The target is a bacterial NAD(P)-dependent oxidoreductase.

Target sequence: MKAHAPDARFIMSSTSHVYNKDNPHPGREDDPVDPQHAYPASKVAAERELRESGLNWSILRFPFVYGDGDRHLESLPDHVGAWHPAQRMSTIHHRDIAQAVTLALRGAFDRRVVNIADEAPSSIYELAGIVGSPMKSSAEPLANPWYLHVDTSLARSLGFRPSIRTVYQAFEEGLS

Starting binder sequence: SLRALLDRLAENGIEVPAEDDPDEGPLILFSASDDGFPELERVRVRELDDGSLEVRLKFSDRPDDDWNTYIIPPE

A model of the two together, with the target as the first chain:
């Protein structure tokens, strides 16, 4: 048996951009993972190493991160201009990352992979409008409306309650 | 071994911050910056006198001294 730190929690920041692009529902933590890019692929590899380690691990999968003192939302149109405007993605505010981390430190997520997201994914069209860079709509079909969405019911059952429940709330309150 | 695990995690961009001791807990593993994608890079937490937690977050696209601070009330 390998020795490891007896009381240490090992909390990993991971990504929710790991779920299958054809998944017929929001990504659930027990769904197969099928990362499409090098960044989420490296996160999945690291998750596996940590899960197999025997350590007291927990893994937090964050979707699109935004919040205080950054310009992630404001810069989004520069990166997603070719995306289908109806494509939605889950989001998480910095303040609720802080809440999730404290839950993990208190043991709520021990030996769990947990999606940490707010209550409402937003379309690229909506996000572009909110940041003042409106984009055209599209009549083309969207291949999978669930891609980049995550199911948050596990986190809720383990005590996670986002205080910033939607991007619209964050903008209304001046917290973006 | 723990060192071998940490080396493999580092190969995938996941590091223990240099100031942390893996033999002391709790330990928070965060990505190293990986080409400018913003992600949670560092966390520091301390308990305040009233039982609330001061949580300081460092994101990978921010300067090293630019941390967000949040007060999480006691449960």
């Amino acid at each position: 048996m390998k020795a490891h730190a007896p009381d240490a929690r090992f909390i990993m920041s991971s990504t929710s951009h790991v779920y299958n692009k054809d998944n017929p529902h929001p990504g659930r933590e027990d769904d197969p993972v099928d990362p499409q890019h090098a960044y989420p692929a490296s996160k999945v590899a690291a998750e596996r190493e940590l899960r197999e380690s025997g350590l007291n691990w927990s893994i937090l999968r964050f979707p699109f991160v935004y919040g205080d003192g950054d310009r992630h939302l404001e810069s989004l149109p520069d990166h997603v201009g070719a995306w289908h405007p109806a494509q939605r993605m889950s989001t998480i505010h910095h303040r609720d990352i802080a809440q999730a981390v404290t839950l993990a430190l208190r043991g709520a997520f021990d030996r769990r992979v947990v999606n940490i997201a707010d209550e409402a994914p937003s379309s690229i069209y909506e996000l572009a409008g909110i940041v003042g860079s409106p984009m055209k709509s599209s009549a083309e079909p969207l291949a999978n409306p669930w891609y980049l969405h995550v199911d948050t019911s596990l986190a809720r059952s383990l005590g996670f309650r986002p205080s910033i429940r939607t991007v619209y709330q964050a903008f209304e309150e001046g917290l973006s | 071994s723990l060192r071998a695990l940490l080396d493999r995690l580092a190969e995938n961009g996941i590091e223990v911050p240099a100031e942390d001791d893996p033999d002391e807990g709790p330990l928070i593993l965060f990505s190293a910056s990986d080409d400018g994608f913003p992600e949670l890079e560092r966390v520091r937490v301390r308990e305040l006198d009233d039982g609330s937690l001061e949580v300081r977050l460092k994101f990978s696209d921010r300067p090293d001294d630019d941390w967000n601070t949040y007060i999480i009330p006691p449960e």

All structures and effects on binding described here are computed, with none measured by experiment.

## Step 1

Problem: Does the binder replacement E39V do anything to binding at all?

Solution: Not really, it is predicted to be about neutral. The binder's loop residue Glu39 forms a hydrogen bond with target Tyr39 and a salt bridge with target Lys43. Valine keeps only the packing against that tyrosine, so the polar links appear dispensable. The starting design is retained.

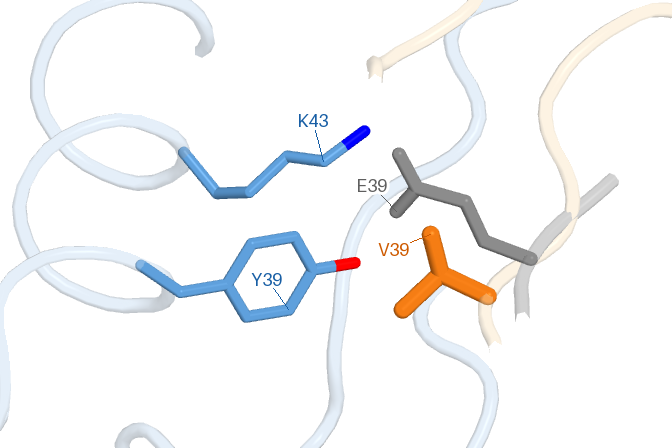
E39V beside target Tyr39 and Lys43, with the old side chain gray, the new one orange and target residues blue. In every panel, a dashed line is a polar contact in that particular model; a bond that most other predictions lack is treated as absent in the text.

## Step 2

Problem: Is L9Y+I28Q+Y70H bad news for binding?

Solution: Yes, predicted binding weakens. The binder shifts, and its Tyr9 gains a hydrogen bond to the backbone of target Ala46. However, polar Gln28 only grazes target Ile11, and the shorter His70 loses tyrosine's hydrogen bond to target Asp68 and its contact with Arg95. These losses may outweigh the gain, and the starting design stays.

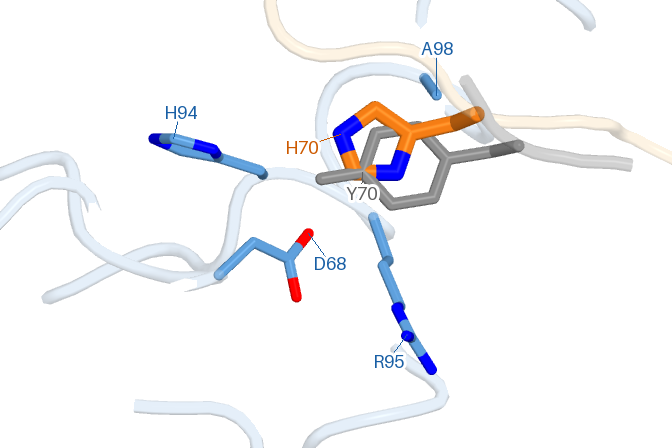
Y70H with target Asp68, His94, Arg95 and Ala98.

## Step 3

Problem: Is complex formation favoured or disfavoured by I28W+F37Y?

Solution: Favoured, according to the prediction. On the binder's first strand, Ile28 touches target Ile11, while the larger tryptophan also reaches Val101, plausibly covering more hydrophobic surface. The binder's loop residue Tyr37 meets target His17, where phenylalanine has no steady partner. Either could be responsible, and both are carried forward in the best design so far.

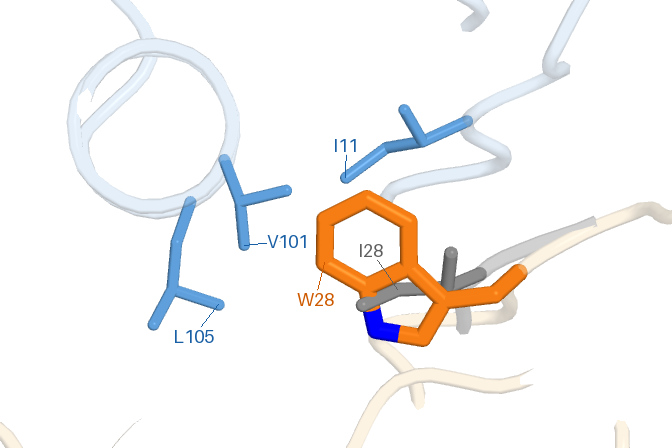
I28W with target Ile11, Val101 and Leu105.

## Step 4

Problem: Explain what L27M does to binding.

Solution: It impairs predicted binding. The binder's Leu27 rests against target Phe10 and forms backbone hydrogen bonds with Arg9 and Ile11. Methionine instead faces target Ile11, Val101 and Leu105, while binder Trp28 takes over the backbone bond to Ile11 and loses its packing. This suggests that the strand slips out of register. The replacement is dropped.

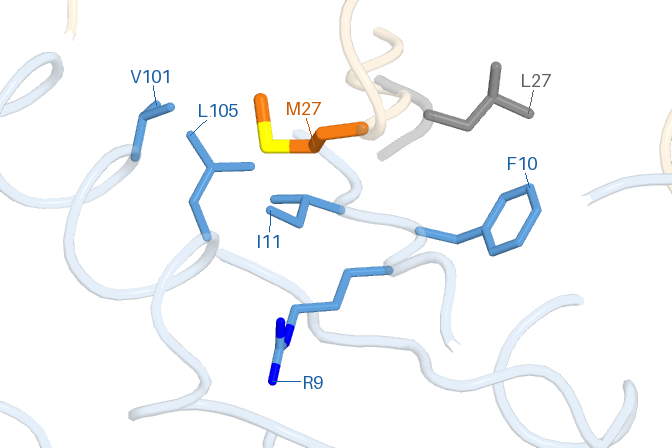
L27M with target Arg9, Phe10, Ile11, Val101 and Leu105.

## Step 5

Problem: Does Y37M+F59R make any difference to binding?

Solution: Yes, it greatly weakens modelled binding. Phe59, on the binder's third strand, nestles against target Val65, His94 and Ile97. Arginine gains a salt bridge to target Asp70 but abandons Val65 and Ile97, probably a poor exchange at a hydrophobic site. Binder residue 37 also moves from target His17 to His79, so the blame cannot be divided. Neither is kept.

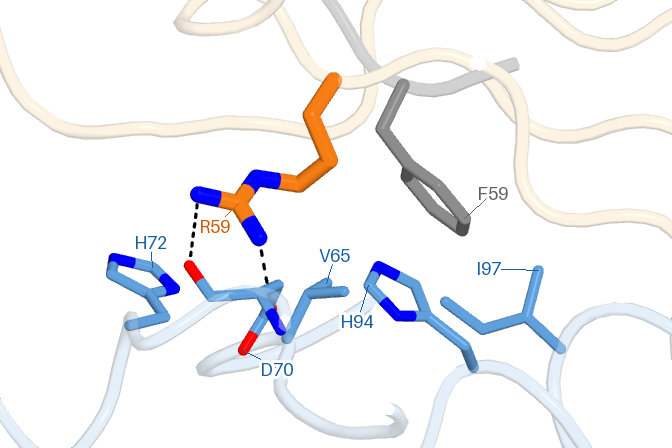
F59R with target Val65, Asp70, His72, His94 and Ile97.

## Step 6

Problem: May I ask whether G25S+Y37G is bad news for binding?

Solution: Yes, binding is expected to suffer. Glycine at binder position 37 has no ring to offer target His17, and binder Ser25 loses glycine's faint contact with target Ala8 and Arg9. Nearby, binder Leu27 loses its backbone bond to Arg9, so altered loop flexibility may be disturbing the strand's edge. The pair is set aside.

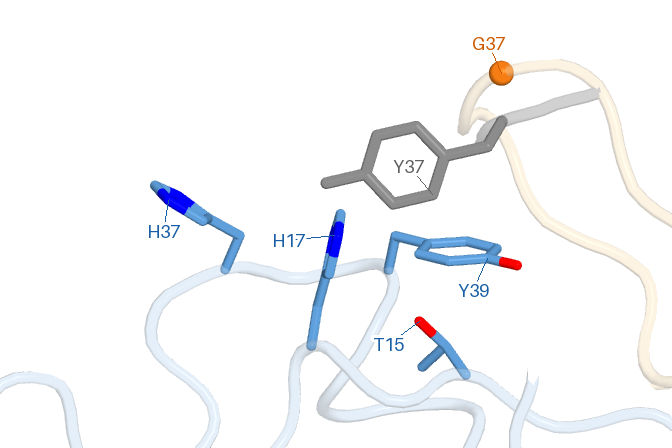
Y37G with target Thr15, His17, His37 and Tyr39.

## Step 7

Problem: Does E75I favour or disfavour the complex?

Solution: It disfavours it in the model. Glu75, the binder's last residue, forms a salt bridge with target Arg106. Isoleucine still touches the arginine but cannot pair with its charge, and the binder shifts. The charge pair may help anchor this end of the interface, and Glu75 stays.

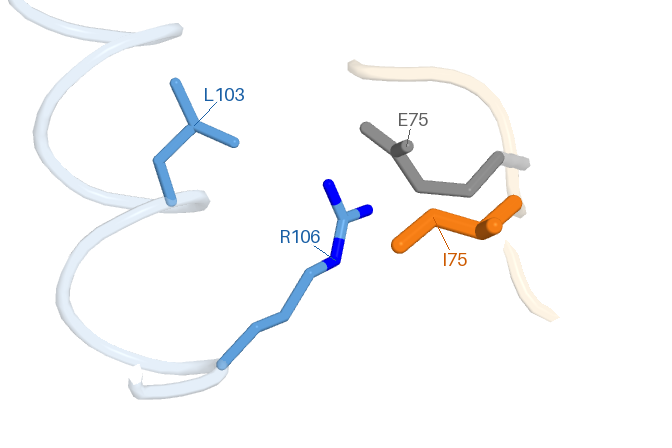
E75I with target Leu103 and Arg106.

## Step 8

Problem: Explain how P22E+L27Y+N68Y affects binding.

Solution: It enhances predicted binding. The binder's Tyr27 preserves leucine's backbone bonds and contact with target Phe10, and extends to Met1, His4 and Ala8. On the fourth strand, binder Tyr68 trades asparagine's hydrogen bond to target His94 for packing against Asp68, Asp70 and His94. Binder residue 22 remains marginal, brushing target Met1 instead of Phe10. The broad rings are a plausible explanation, though neither is tested alone. All three enter the best design so far.

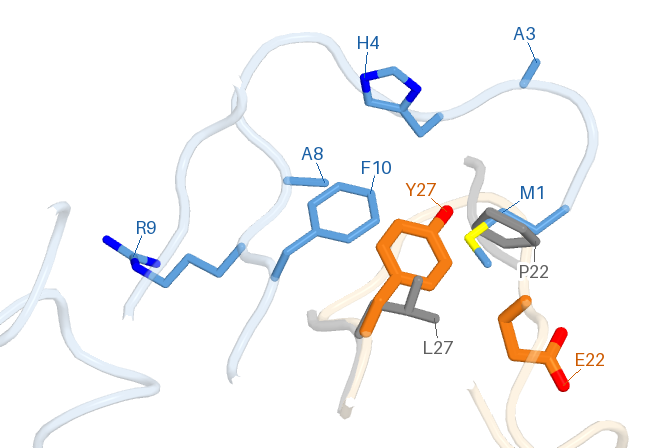
L27Y and P22E with target Met1, Ala3, His4, Ala8, Arg9 and Phe10.

## Step 9

Problem: Does N12L+E24R+W28V do anything to binding?

Solution: Yes, computed binding weakens. The binder's Leu12 adds target Ala46 to its contact with Ala45, while Arg24 loses glutamate's faint touch on target Ala5 and Ala8. Binder Val28 scarcely reaches target Ile11, where tryptophan spans Ile11, Val101 and Leu105. A need for hydrophobic bulk there would fit steps 2 and 3 too. Nothing is carried forward.

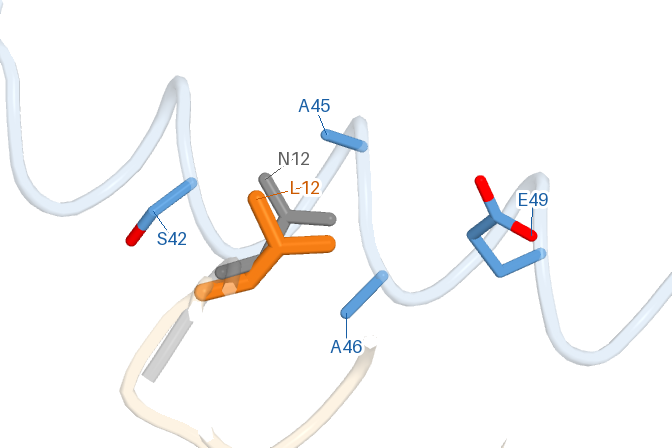
N12L with target Ser42, Ala45, Ala46 and Glu49.

## Step 10

Problem: Is L5Y+L9V+E24I bad news for the binder?

Solution: Yes, it is predicted to bind less well. Leu5 and Leu9 seat the binder's helix against target Ala46, Glu49, Ser53 and Leu55. Tyr5 only skims Glu49, Val9 loses Ala46, and the binder moves, with its Ile24 just brushing target Leu105. Leucine's shape may fit this face better than a larger ring or a shorter branch. The replacements are discarded.

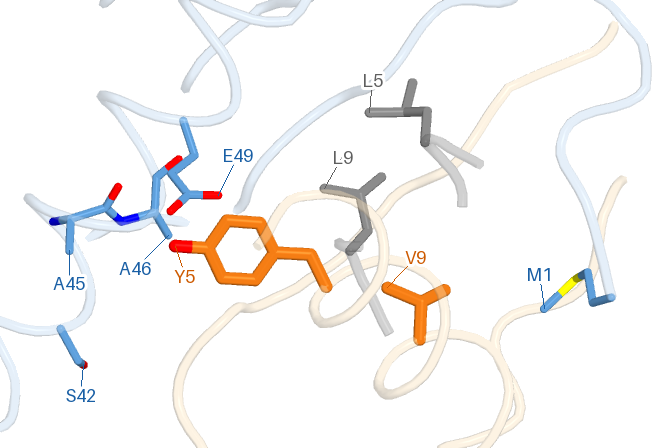
L5Y and L9V with target Met1, Ser42, Ala45, Ala46 and Glu49, with the old binder laid onto the new pose.

## Step 11

Problem: Is complex formation favoured or disfavoured by L6Q?

Solution: Disfavoured, by the prediction. Both leucine and glutamine at this position in the binder's helix touch target Met1, and binder Ile14 loses target Lys43. The contacts explain little, although a polar amide may suit methionine less well. Leu6 remains.

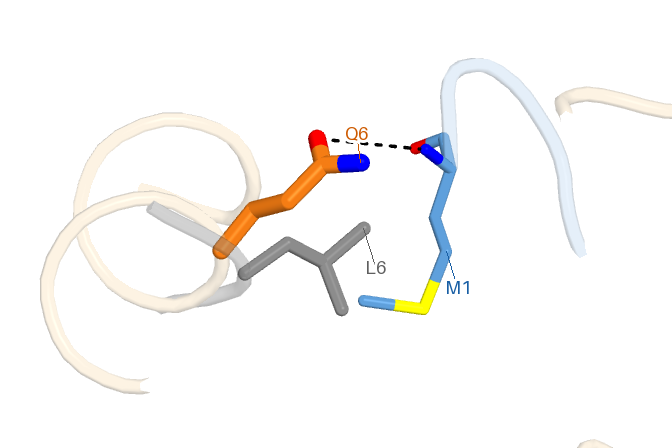
L6Q with target Met1.

## Step 12

Problem: Explain what N12Q+Y37D+P73I does to binding.

Solution: It severely impairs modelled binding. The binder's Gln12 keeps the contact with target Ala45, but Asp37 loses the ring contact, by now with target Tyr39, and Ile73 loses proline's light touch on target Arg106. Binder Tyr27 also lets go of target Met1, His4 and Ala8, so the cost may be partly indirect. None is kept.

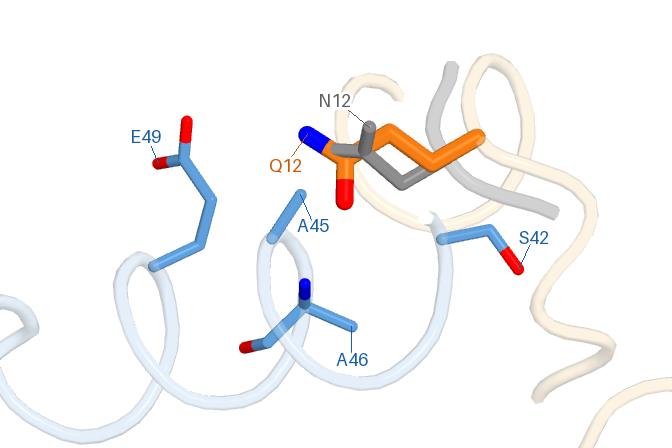
N12Q with target Ser42, Ala45, Ala46 and Glu49.

## Step 13

Problem: Does L5N+S31D+L40Y change binding at all?

Solution: Yes, predicted binding falls sharply. The binder's Asn5 hydrogen-bonds to the backbone of target Ser53 but loses Glu49, and binder Asp31, replacing a serine that grazes target Lys43, bonds to Ser42. Binder Tyr40 gives up leucine's contact with target Phe62. New hydrogen bonds, which must compete with water, seem not to repay the lost packing. The best design so far stands.

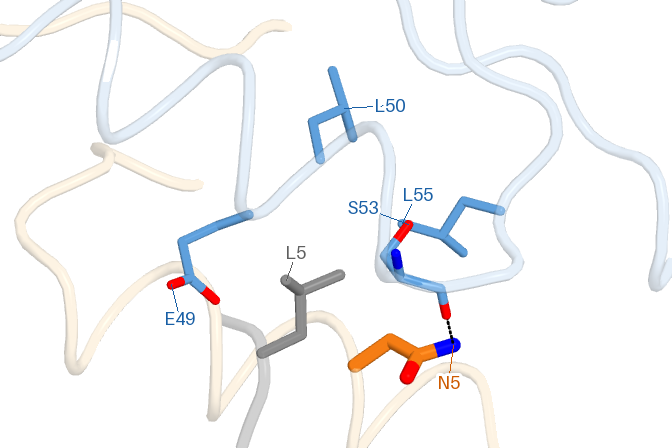
L5N with target Glu49, Leu50, Ser53 and Leu55.

## Step 14

Problem: Would you mind saying whether P26Q is bad news for binding?

Solution: It is, in the model. Pro26, just before the binder's first strand, leans on target Leu105. Glutamine leaves it for a glancing contact with target Ala8 and Arg9, and binder Tyr27 loses target Met1. Proline probably supplies both a nonpolar contact and a rigid entry to the strand, and it stays.

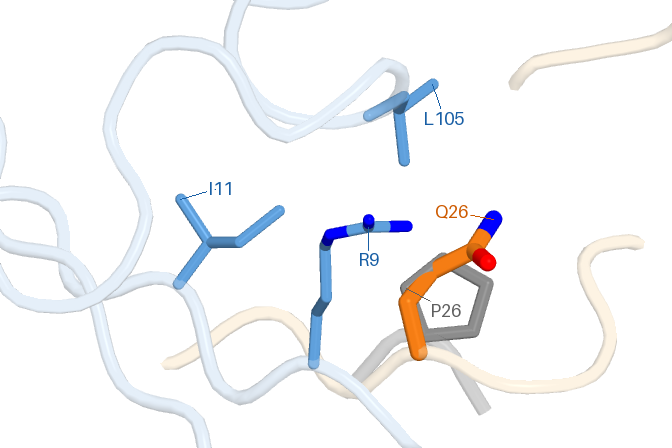
P26Q with target Arg9, Ile11 and Leu105.

## Step 15

Problem: Does L29S+V45L+R62M favour or disfavour the complex?

Solution: It strongly disfavours it, as computed. The binder's Leu29 forms backbone bonds with target Ile11 and Ser13 and presses against Met12 and Leu50. Serine loses all of this, and the binder shifts. Binder Leu45 keeps valine's contact with target Leu105, while Met62 loses arginine's hydrogen bond to the backbone of target Asp70. The broken strand pairing is the likeliest cause, though it is not isolated. All are dropped.

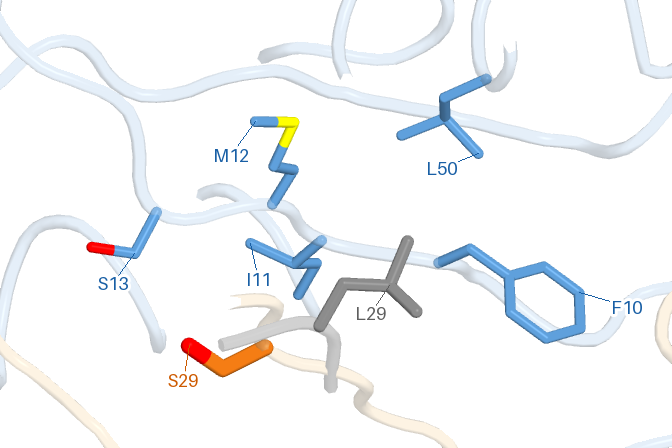
L29S with target Phe10, Ile11, Met12, Ser13 and Leu50.

## Step 16

Problem: Explain the effect of F30L on binding.

Solution: It enhances predicted binding. The binder's loop residue Phe30 rests on target Ser13, which leucine hardly reaches, so the direct contact does not explain the gain. Elsewhere, binder Leu29 gains target Phe10 and binder Asp21 bonds to the backbone of target Lys2, while some other contacts lapse. The smaller side chain may let its neighbours settle. Leu30 joins the best design so far.

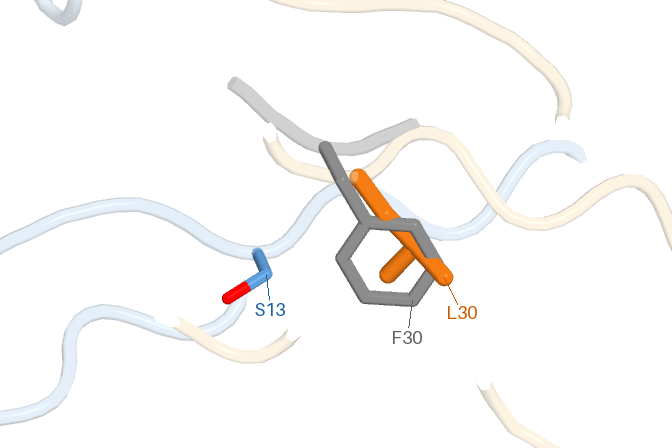
F30L with target Ser13.

## Step 17

Problem: Does L5M+N12E+Y27F do anything to binding?

Solution: Yes, it greatly weakens predicted binding. The binder's Met5 moves from target Glu49 to Ser53 and Leu55, and binder residue 12 from target Ser42 to Ala45. Lacking a hydroxyl, binder Phe27 keeps the strand pairing but loses the hydrogen bond to target Ala3's backbone and the contacts with Met1 and His4. Binder Val16 and Asp21 also release the target's N-terminus. The hydroxyl may secure that segment, but the helix replacements could contribute. None is kept.

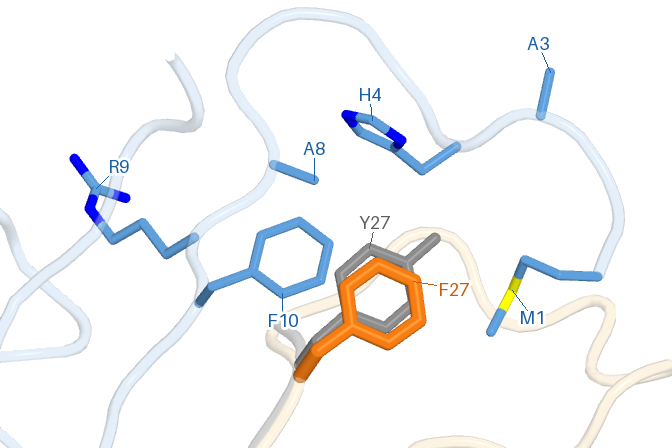
Y27F with target Met1, Ala3, His4, Ala8, Arg9 and Phe10.

## The resulting design

The best design overall comes from step 16 and carries P22E+L27Y+I28W+F30L+F37Y+N68Y. It is predicted to bind far better than the start, with a confidently modelled interface.

Final binder sequence: SLRALLDRLAENGIEVPAEDDEDEGPYWLLSASDDGYPELERVRVRELDDGSLEVRLKFSDRPDDDWYTYIIPPE

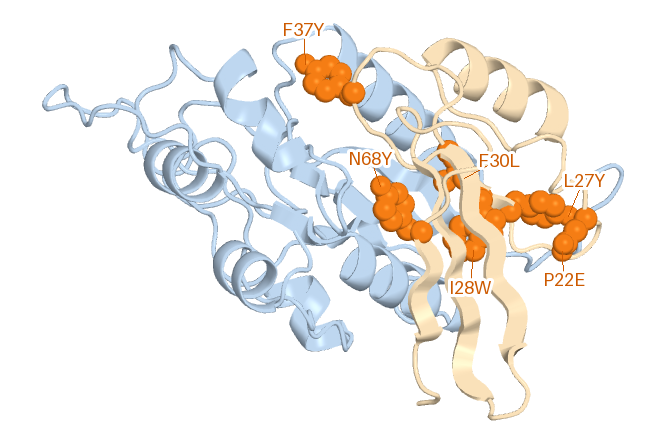
The whole final complex, with the target pale blue, the binder pale orange and side chains that differ from the start as orange spheres.

## What this target wants

The predictions favour a binder strand paired in register with target Arg9, Ile11 and Ser13. Along it, they favour binder Tyr27 reaching the target's N-terminus, a large hydrophobe such as Trp28 over target Ile11 and Val101, and Leu29 against target Met12 and Leu50. Proline suits binder position 26, and leucine does better than phenylalanine at 30.

Around this strand, the favoured designs keep leucines at binder positions 5, 6 and 9 and tyrosine at 37. Binder Phe59, Tyr68 and Tyr70 surround target His94, and an acid at binder position 75 pairs with target Arg106, whereas the acid at 39 appears optional. Several of these preferences rest on combined replacements and are therefore tentative.

The predictions argue against disturbing the strand pairing, shrinking binder residues 28 or 29, and trading hydrophobic packing for a new hydrogen bond or salt bridge.